A minibinder against a DUF5615 domain-containing protein

A tyrosine closes the chain of our target, a DUF5615 domain-containing protein from the Bacteroidota/Chlorobiota group. It lies at the end of a strand which, together with a nearby helix, formed the site for a 67-residue minibinder. Binding was judged from predicted complexes, so every structure and outcome here was computed rather than measured.

The target sequence: MRVLVDAHLPKRLSEFLSTHEIESKHTLELPKKNATPDSEIIQTADQEERIVISKDRDFLDNYILDGSPEKLLIVSTGNINNQNLIRLFKNNLETLKSLFEENSVIEINEEEIRVHY

The starting binder: MRIIYLNQSFRARLIRAMEDLAREDGKDAREIAEALKRGEDAPALIREYARRHPSYRRALLAIARSQ

Modelled complex:
Amino acid sequence: MRVLVDAHLPKRLSEFLSTHEIESKHTLELPKKNATPDSEIIQTADQEERIVISKDRDFLDNYILDGSPEKLLIVSTGNINNQNLIRLFKNNLETLKSLFEENSVIEINEEEIRVHY
Amino acid sequence: MRIIYLNQSFRARLIRAMEDLAREDGKDAREIAEALKRGEDAPALIREYARRHPSYRRALLAIARSQ
């Protein structure tokens, strides 16, 4: 499982995933960093076979209308501190891995995991 | 943690929307509605209809964003 973590999520999440056998890249590692447009995030992720992880539902809109990114995880947690965000991922990581084997668009928050597509 | 599968309610909403459009826009919307009822790929069908009818793009997106 390989991921690209969007700039709206902390780099600390990307670092956590990397120590848990998930190859992770963060948007800050890209040439334009936090100014990287959504289209370049999508292009990079799909070329490198990465799941886009983001709070921004514009990626869901793009999936629906254009079919990209090929795989998307939406984080819909509202305001959340880094410790609780990392705990959320730690507690659900194996479930997310399993779901992405058969699904393309998944959403996670503190109450539930939603399988869109 | 609870896992919720949203694709069934999205499909039902999209079928209703396409049937409503078929009363005004006719053949294309009816074809999409019937394909949805057969279980064909709903995101791909939305993209096809939006390509033919760009003015409906935002309305279709609102239906597809199952919230």

At the outset, the binder's first strand paired with target I113 and V115, while its third and fourth helices lay against the target stretch from D61 to G67. That closing tyrosine, Y117, met binder F10, P43 and A64. A script mutated the binder, and each design was compared with the parent sequence, meaning the best one so far.

We begin with P43L, in the third helix, where the proline had rested against target Y117. Its predicted effect was much stronger binding, and it entered the parent sequence. The leucine had no steady target contact, but binder Y5 reached target L99, and binder N7 formed hydrogen bonds to target N103 and V115, while a few helix contacts lapsed. Removing proline may have let the binder settle differently.

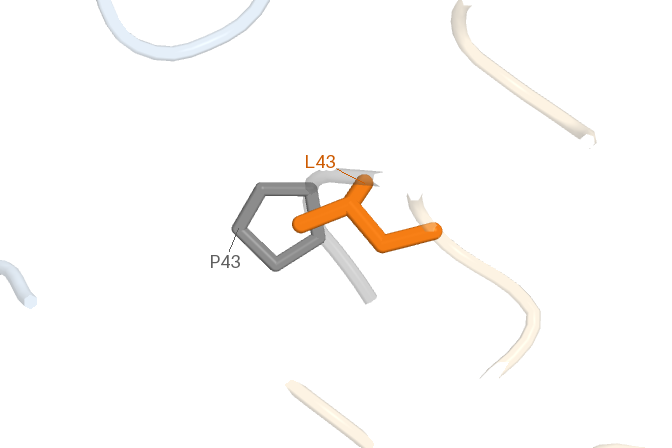
P43L, with the old binder laid onto the new pose, the old side chain gray and the new orange; target residues, blue in close-ups, are too distant to appear. The close-ups each come from a single predicted structure, whose polar contacts are dashed; a bond that most other predictions lack is treated as absent in the text.

The next design combined A42P and I46L in the third helix with A59L in the fourth, all at positions without steady target contacts. Predicted affinity improved, and all three were carried forward. Binder L46 now lay against target I64, L43 reached target Y63 and I64, and N7 met target Y117, although the earlier strand gains disappeared. Better burial of the greasy I64 may have helped, but no single mutation could be credited.

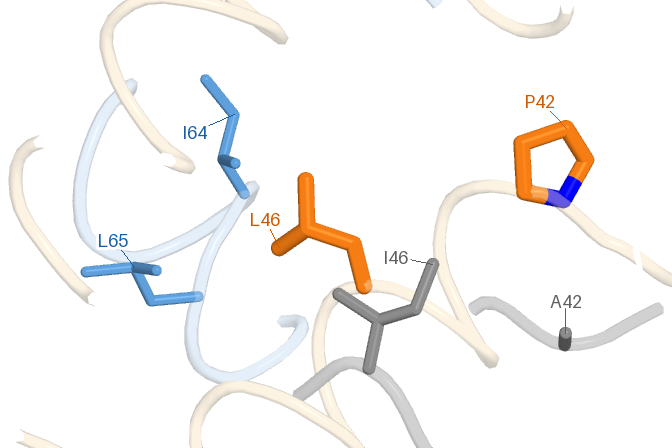
I46L and A42P, with target I64 and L65.

L61I altered a fourth-helix leucine that sat against target D61, I64 and L65. Introduced into the parent sequence, it produced no net change in predicted binding and was not kept. Isoleucine lost I64 but retained the other two, so a similarly sized aliphatic side chain apparently sufficed.

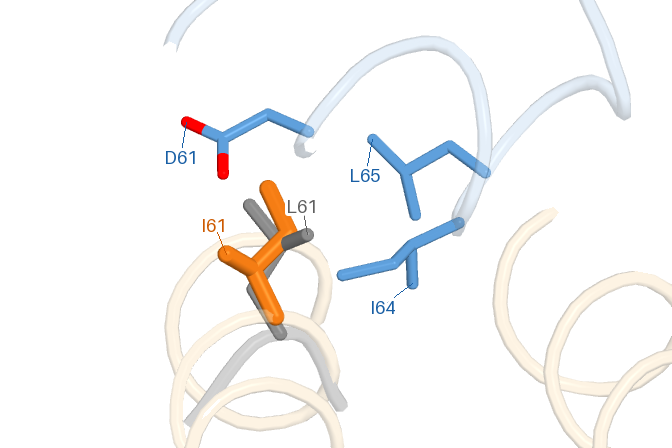
L61I, with target D61, I64 and L65.

Then came I4V, L6D and A64S. Binder I4 had leaned on target E112, L6 on target R114 and H116, and A64 on target I64, with a backbone hydrogen bond to Y117. The modelled interface was far worse, and the parent sequence stayed. The strands still paired, and the aspartate formed a salt bridge with R114, but those contacts with E112, H116 and Y117 were gone. One charge pair probably could not replace them.

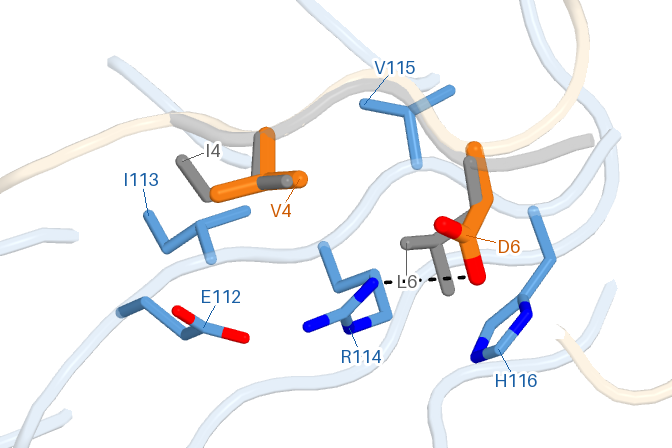
I4V and L6D, with target E112 through H116.

Y5R replaced a strand tyrosine lying against target V115. It was predicted to be affinity-neutral and was set aside. Arginine touched the same valine, suggesting that its long carbon stem could stand in for the ring.

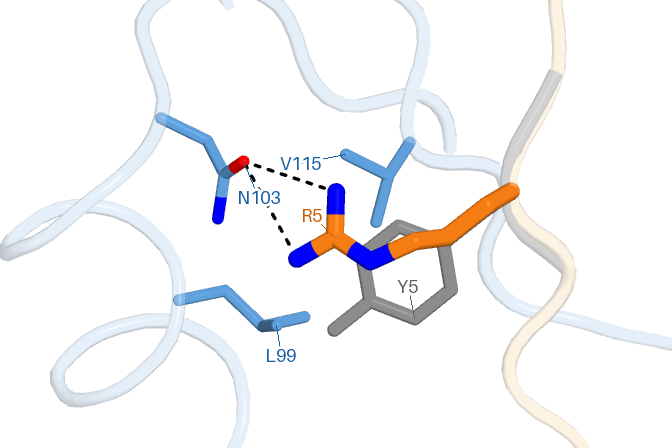
Y5R, with target L99, N103 and V115.

Another design joined L6Y, L43W and R47Y. Binder L6 had touched target R114 and H116, L43 had covered target Y63, I64 and Y117, and R47 had hydrogen-bonded to the backbone of Y63 and I64. With these mutations, the binder was predicted to hold the target far less firmly, and they were dropped. No reliable pose emerged, so crowding by three aromatics, or loss of the arginine's bonds, remained conjecture.

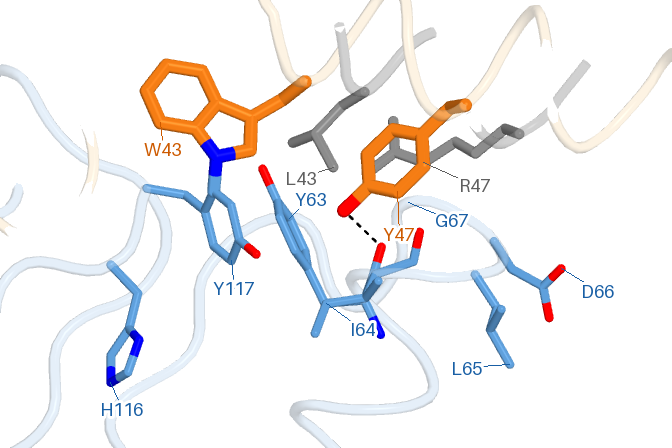
R47Y and L43W, with target Y63 through G67, H116 and Y117.

N7D, L43R and L61I followed. Binder N7 had bonded to the backbone of target H116 and touched Y117, while the two leucines shared target I64. The expected effect was much weaker binding, leaving the parent sequence in place. The aspartate only grazed the strand, and the isoleucine lost steady contact. The new arginine took over the backbone bonds to target Y63 and I64, with binder R47 shifting to target L65 and D66. Since L61I alone was tolerated, the new charges were the likelier cause.

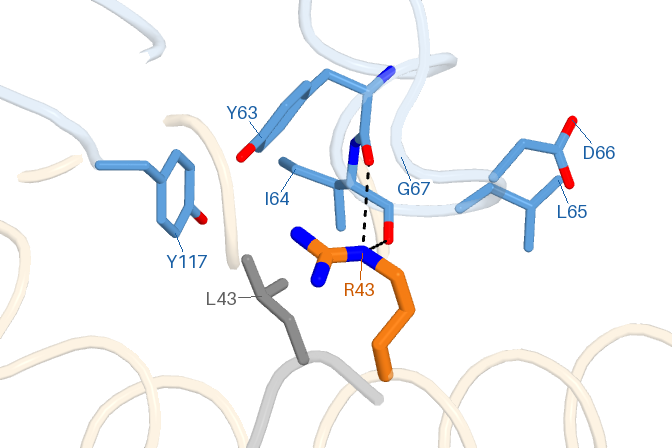
L43R, with target Y63 through G67 and Y117.

Next were A50P, R57K and L61K. Binder A50 had brushed target L65, R57 had lain against it while forming a salt bridge with target D66, and L61 had touched target D61, I64 and L65. Predicted affinity was badly compromised, and none was retained. Binder K61 paired with D61 but left I64, and K57 lacked the bridge to D66. Lost hydrophobic contact, or proline disturbing the third helix, could have been responsible.

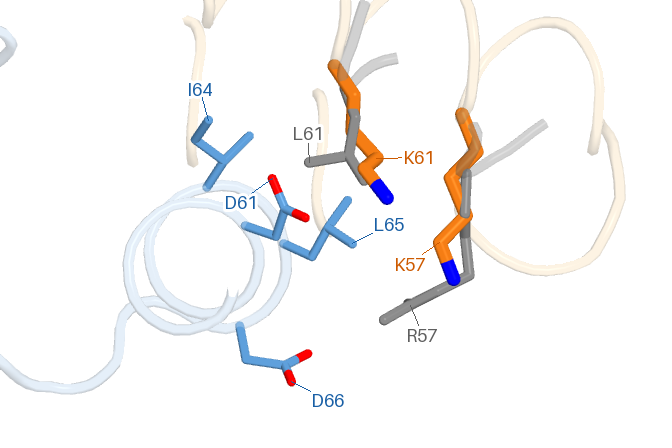
L61K and R57K, with target D61, I64, L65 and D66.

R2H changed an arginine near the binder's amino terminus that formed a salt bridge with target E112 and a backbone bond with I113. It produced no net change in computed binding and was not adopted. Histidine kept only the backbone bond, so the bridge seemed dispensable.

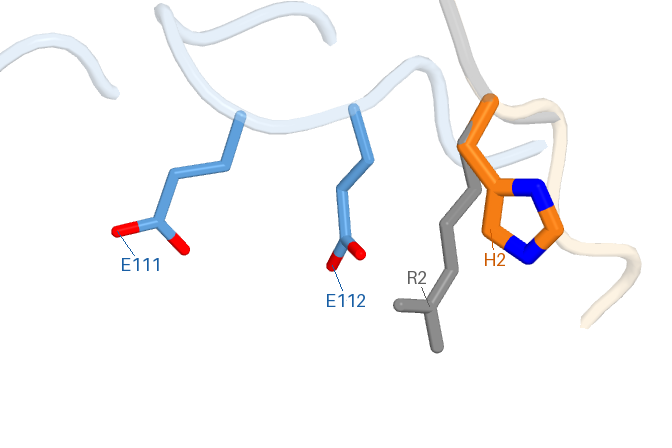
R2H, with target E111 and E112.

R65N replaced the fourth-helix arginine paired with target D61. The modelled interface was about equal to that of the parent sequence, which stood. Asparagine only skimmed target L60, D61 and I64, while binder L46 gained target L65. This salt bridge, too, apparently added little.

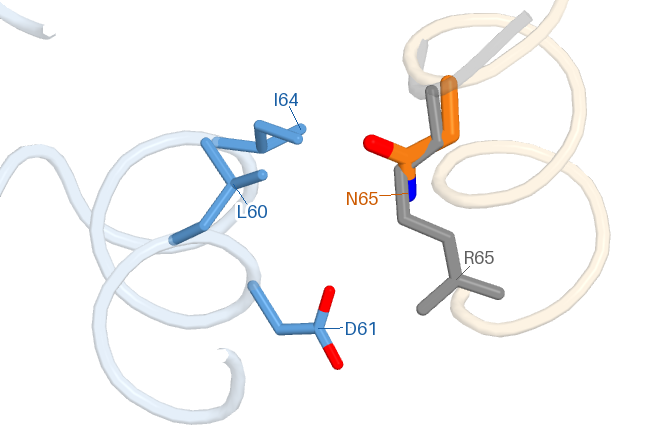
R65N, with target L60, D61 and I64.

I4Y, N7Y and L61I arrived together, where the old residues had touched target E112, the H116 and Y117 pair, and the target helix, respectively. The set was predicted to reduce affinity and was discarded. Binder Y4 preserved its predecessor's contacts, but Y7 lacked the bond to H116 and I61 missed target I64. Either loss might have contributed.

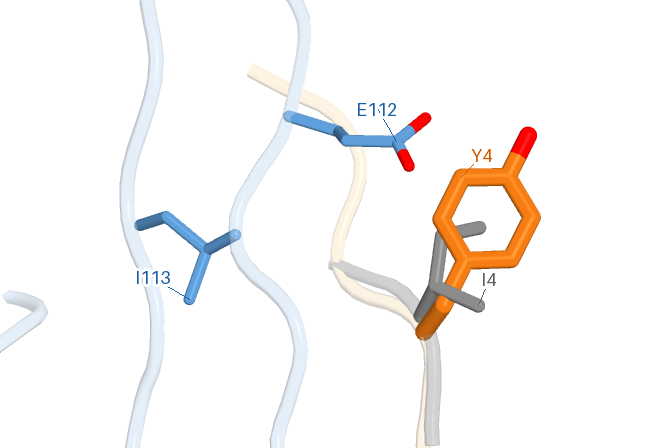
I4Y, with target E112 and I113.

We then had M1L, R2H and L43W. Binder M1 had nestled among target N92 and E110 through I113, R2 had paired with E112, and L43 had covered target Y63, I64 and Y117. This binder was expected to hold the target much less firmly and went no further. The new leucine traded target E110 for I108. Tryptophan kept all three partners, but binder F10 lost Y117, perhaps displaced by its bulk. With R2H neutral alone, suspicion fell on the other two.

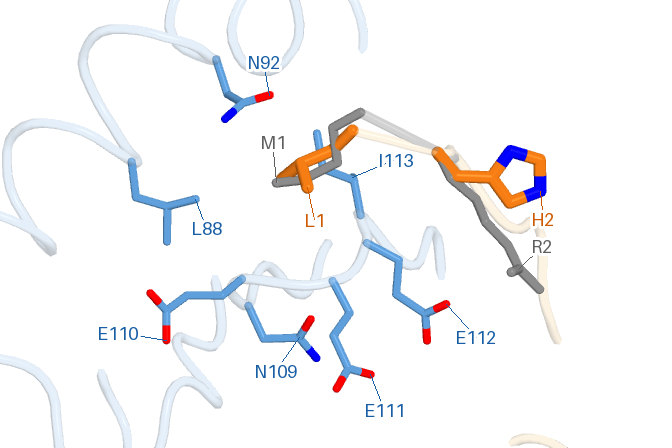
M1L and R2H, with target L88, N92 and N109 through I113.

R57L replaced the fourth-helix arginine that touched target L65 and paired with D66. The predicted effect was weaker binding, so the arginine stayed. Leucine kept L65 but could not pair with D66, and binder L46 slipped off target I64. A wholly nonpolar group may have suited the acidic neighbour poorly.

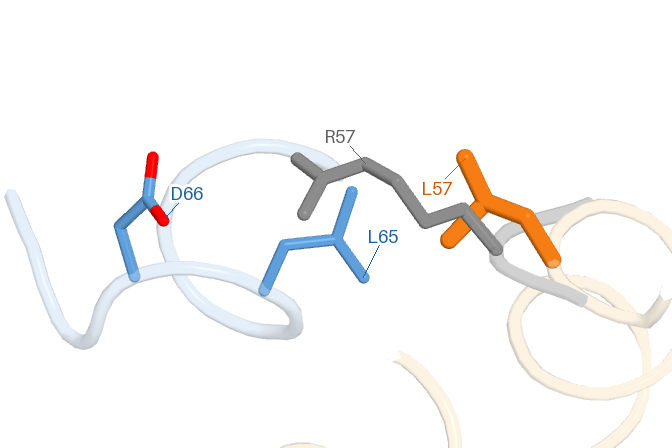
R57L, with target L65 and D66.

R57H changed that same arginine beside target L65 and D66. Predicted affinity was essentially unaltered, as was the parent sequence. Histidine also kept L65 without the salt bridge, and binder L43 lost target I64. The missing bridge alone therefore could not explain the leucine result, and polarity may have mattered more.

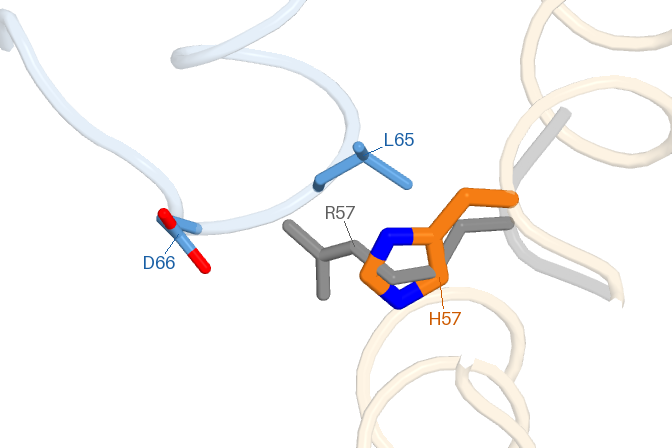
R57H, with target L65 and D66.

L61F returned to the leucine facing target D61, I64 and L65. Introduced into the parent sequence, it produced a large loss in predicted binding and was rejected. The ring touched I64 and L65, but binder N7, L46 and R57 lost their packing against target Y117, I64 and L65, respectively. Phenylalanine was probably too bulky, easing its neighbours away.

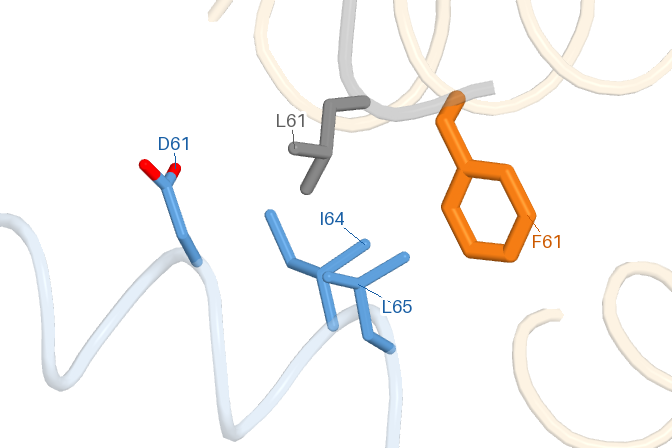
L61F, with target D61, I64 and L65.

R2L, I4F and R47I affected both parts of the site. Binder R2 and I4 had contacted target E112 and paired with its strand, while R47 had bonded to the backbone of target Y63 and I64. The modelled interface was far worse, and the parent sequence remained. The complex could not be placed with confidence, so no contacts explained the result.

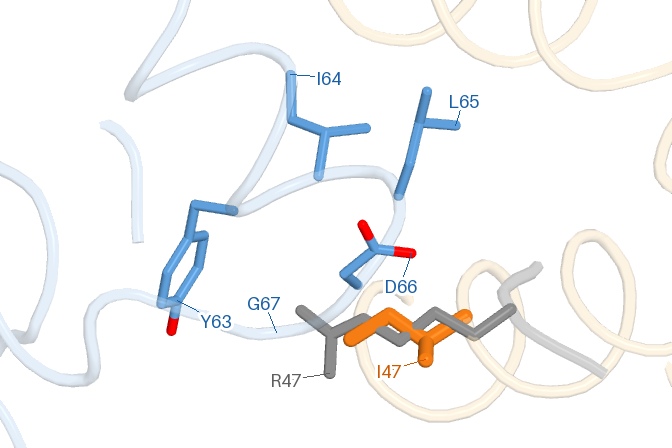
R47I, with target Y63 through G67.

R47L changed only that third-helix arginine, which also lay along target I64 and L65. It was predicted to be strongly affinity-reducing and was not kept. Again there was no dependable pose. Arginine can donate hydrogen bonds to exposed carbonyls at a helix end, and leucine cannot. Losing that anchor could also account for the designs containing R47Y and R47I.

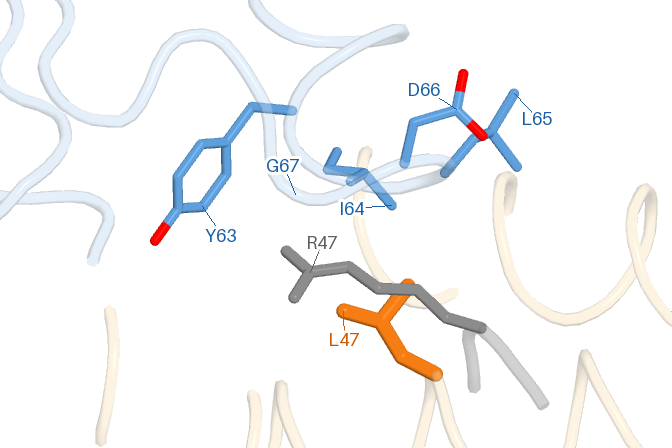
R47L, with target Y63 through G67.

Another design carried I3L, A50L and L61F. Binder I3 had grazed target T95, L99, I113 and V115, A50 had brushed target L65, and L61 had touched target D61, I64 and L65. The binder was predicted to hold far less firmly, and the set was dropped. Binder L3 settled against L99 and I113, L50 still only brushed L65, and F61 kept the leucine's partners, but binder L46 again lost I64. The other mutations evidently did not rescue L61F.

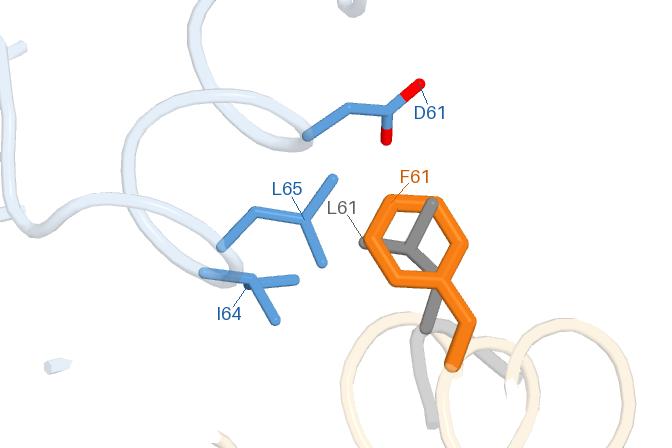
L61F, with target D61, I64 and L65.

N7Y replaced the loop asparagine that bonded to the backbone of target H116 and touched Y117. The computed effect was weaker binding, and the asparagine stayed. Tyrosine kept Y117 but lost the hydrogen bond, and binder R57 lost its bridge to target D66. A short amide probably fitted this strand edge better, which may also explain the earlier design containing N7Y.

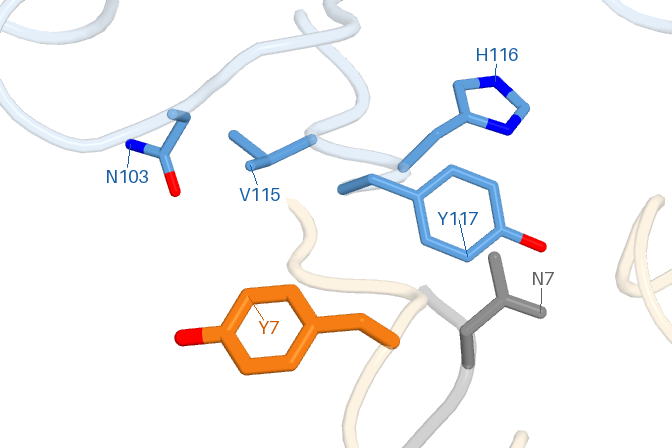
N7Y, with target N103, V115, H116 and Y117.

The best design overall thus carried A42P, P43L, I46L and A59L. It was predicted to bind far better than the start, with a confidently modelled interface.

Its sequence: MRIIYLNQSFRARLIRAMEDLAREDGKDAREIAEALKRGEDPLALLREYARRHPSYRRLLLAIARSQ

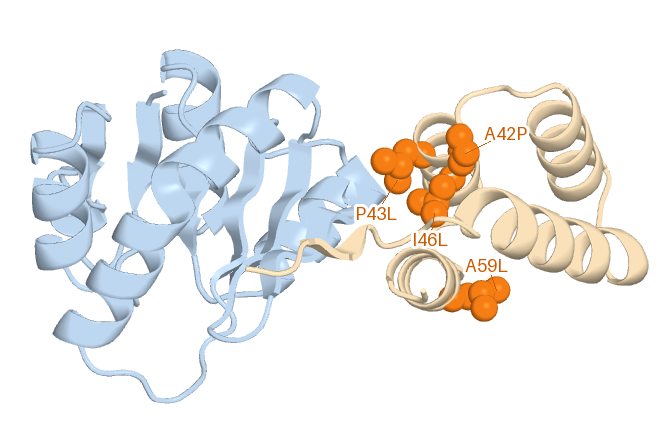
The whole final complex, with the target pale blue, the binder pale orange and side chains that differ from the start as orange spheres.

So what did this target want? Along its terminal strand, the predictions favored backbone pairing from binder positions 2, 4 and 6 to target I113 and V115, and asparagine at 7 to bond with target H116. Binder M1, I4 and L6 supplied packing and F10 met target Y117, though none was tested alone.

At the target helix, the predictions favored arginine at binder 47 for the backbone of Y63 and I64, surrounded by leucines at 43 and 46 and leucine or isoleucine at 61. Binder 57 did best with arginine or histidine, while positions 2, 5 and 65 each tolerated a change.

The predictions argued against replacing binder R47, and against proline at 43, tyrosine at 7, leucine at 57 and phenylalanine at 61. Less certainly, since these came only in combinations, they disfavored tryptophan at 43 and charges in place of the interface leucines.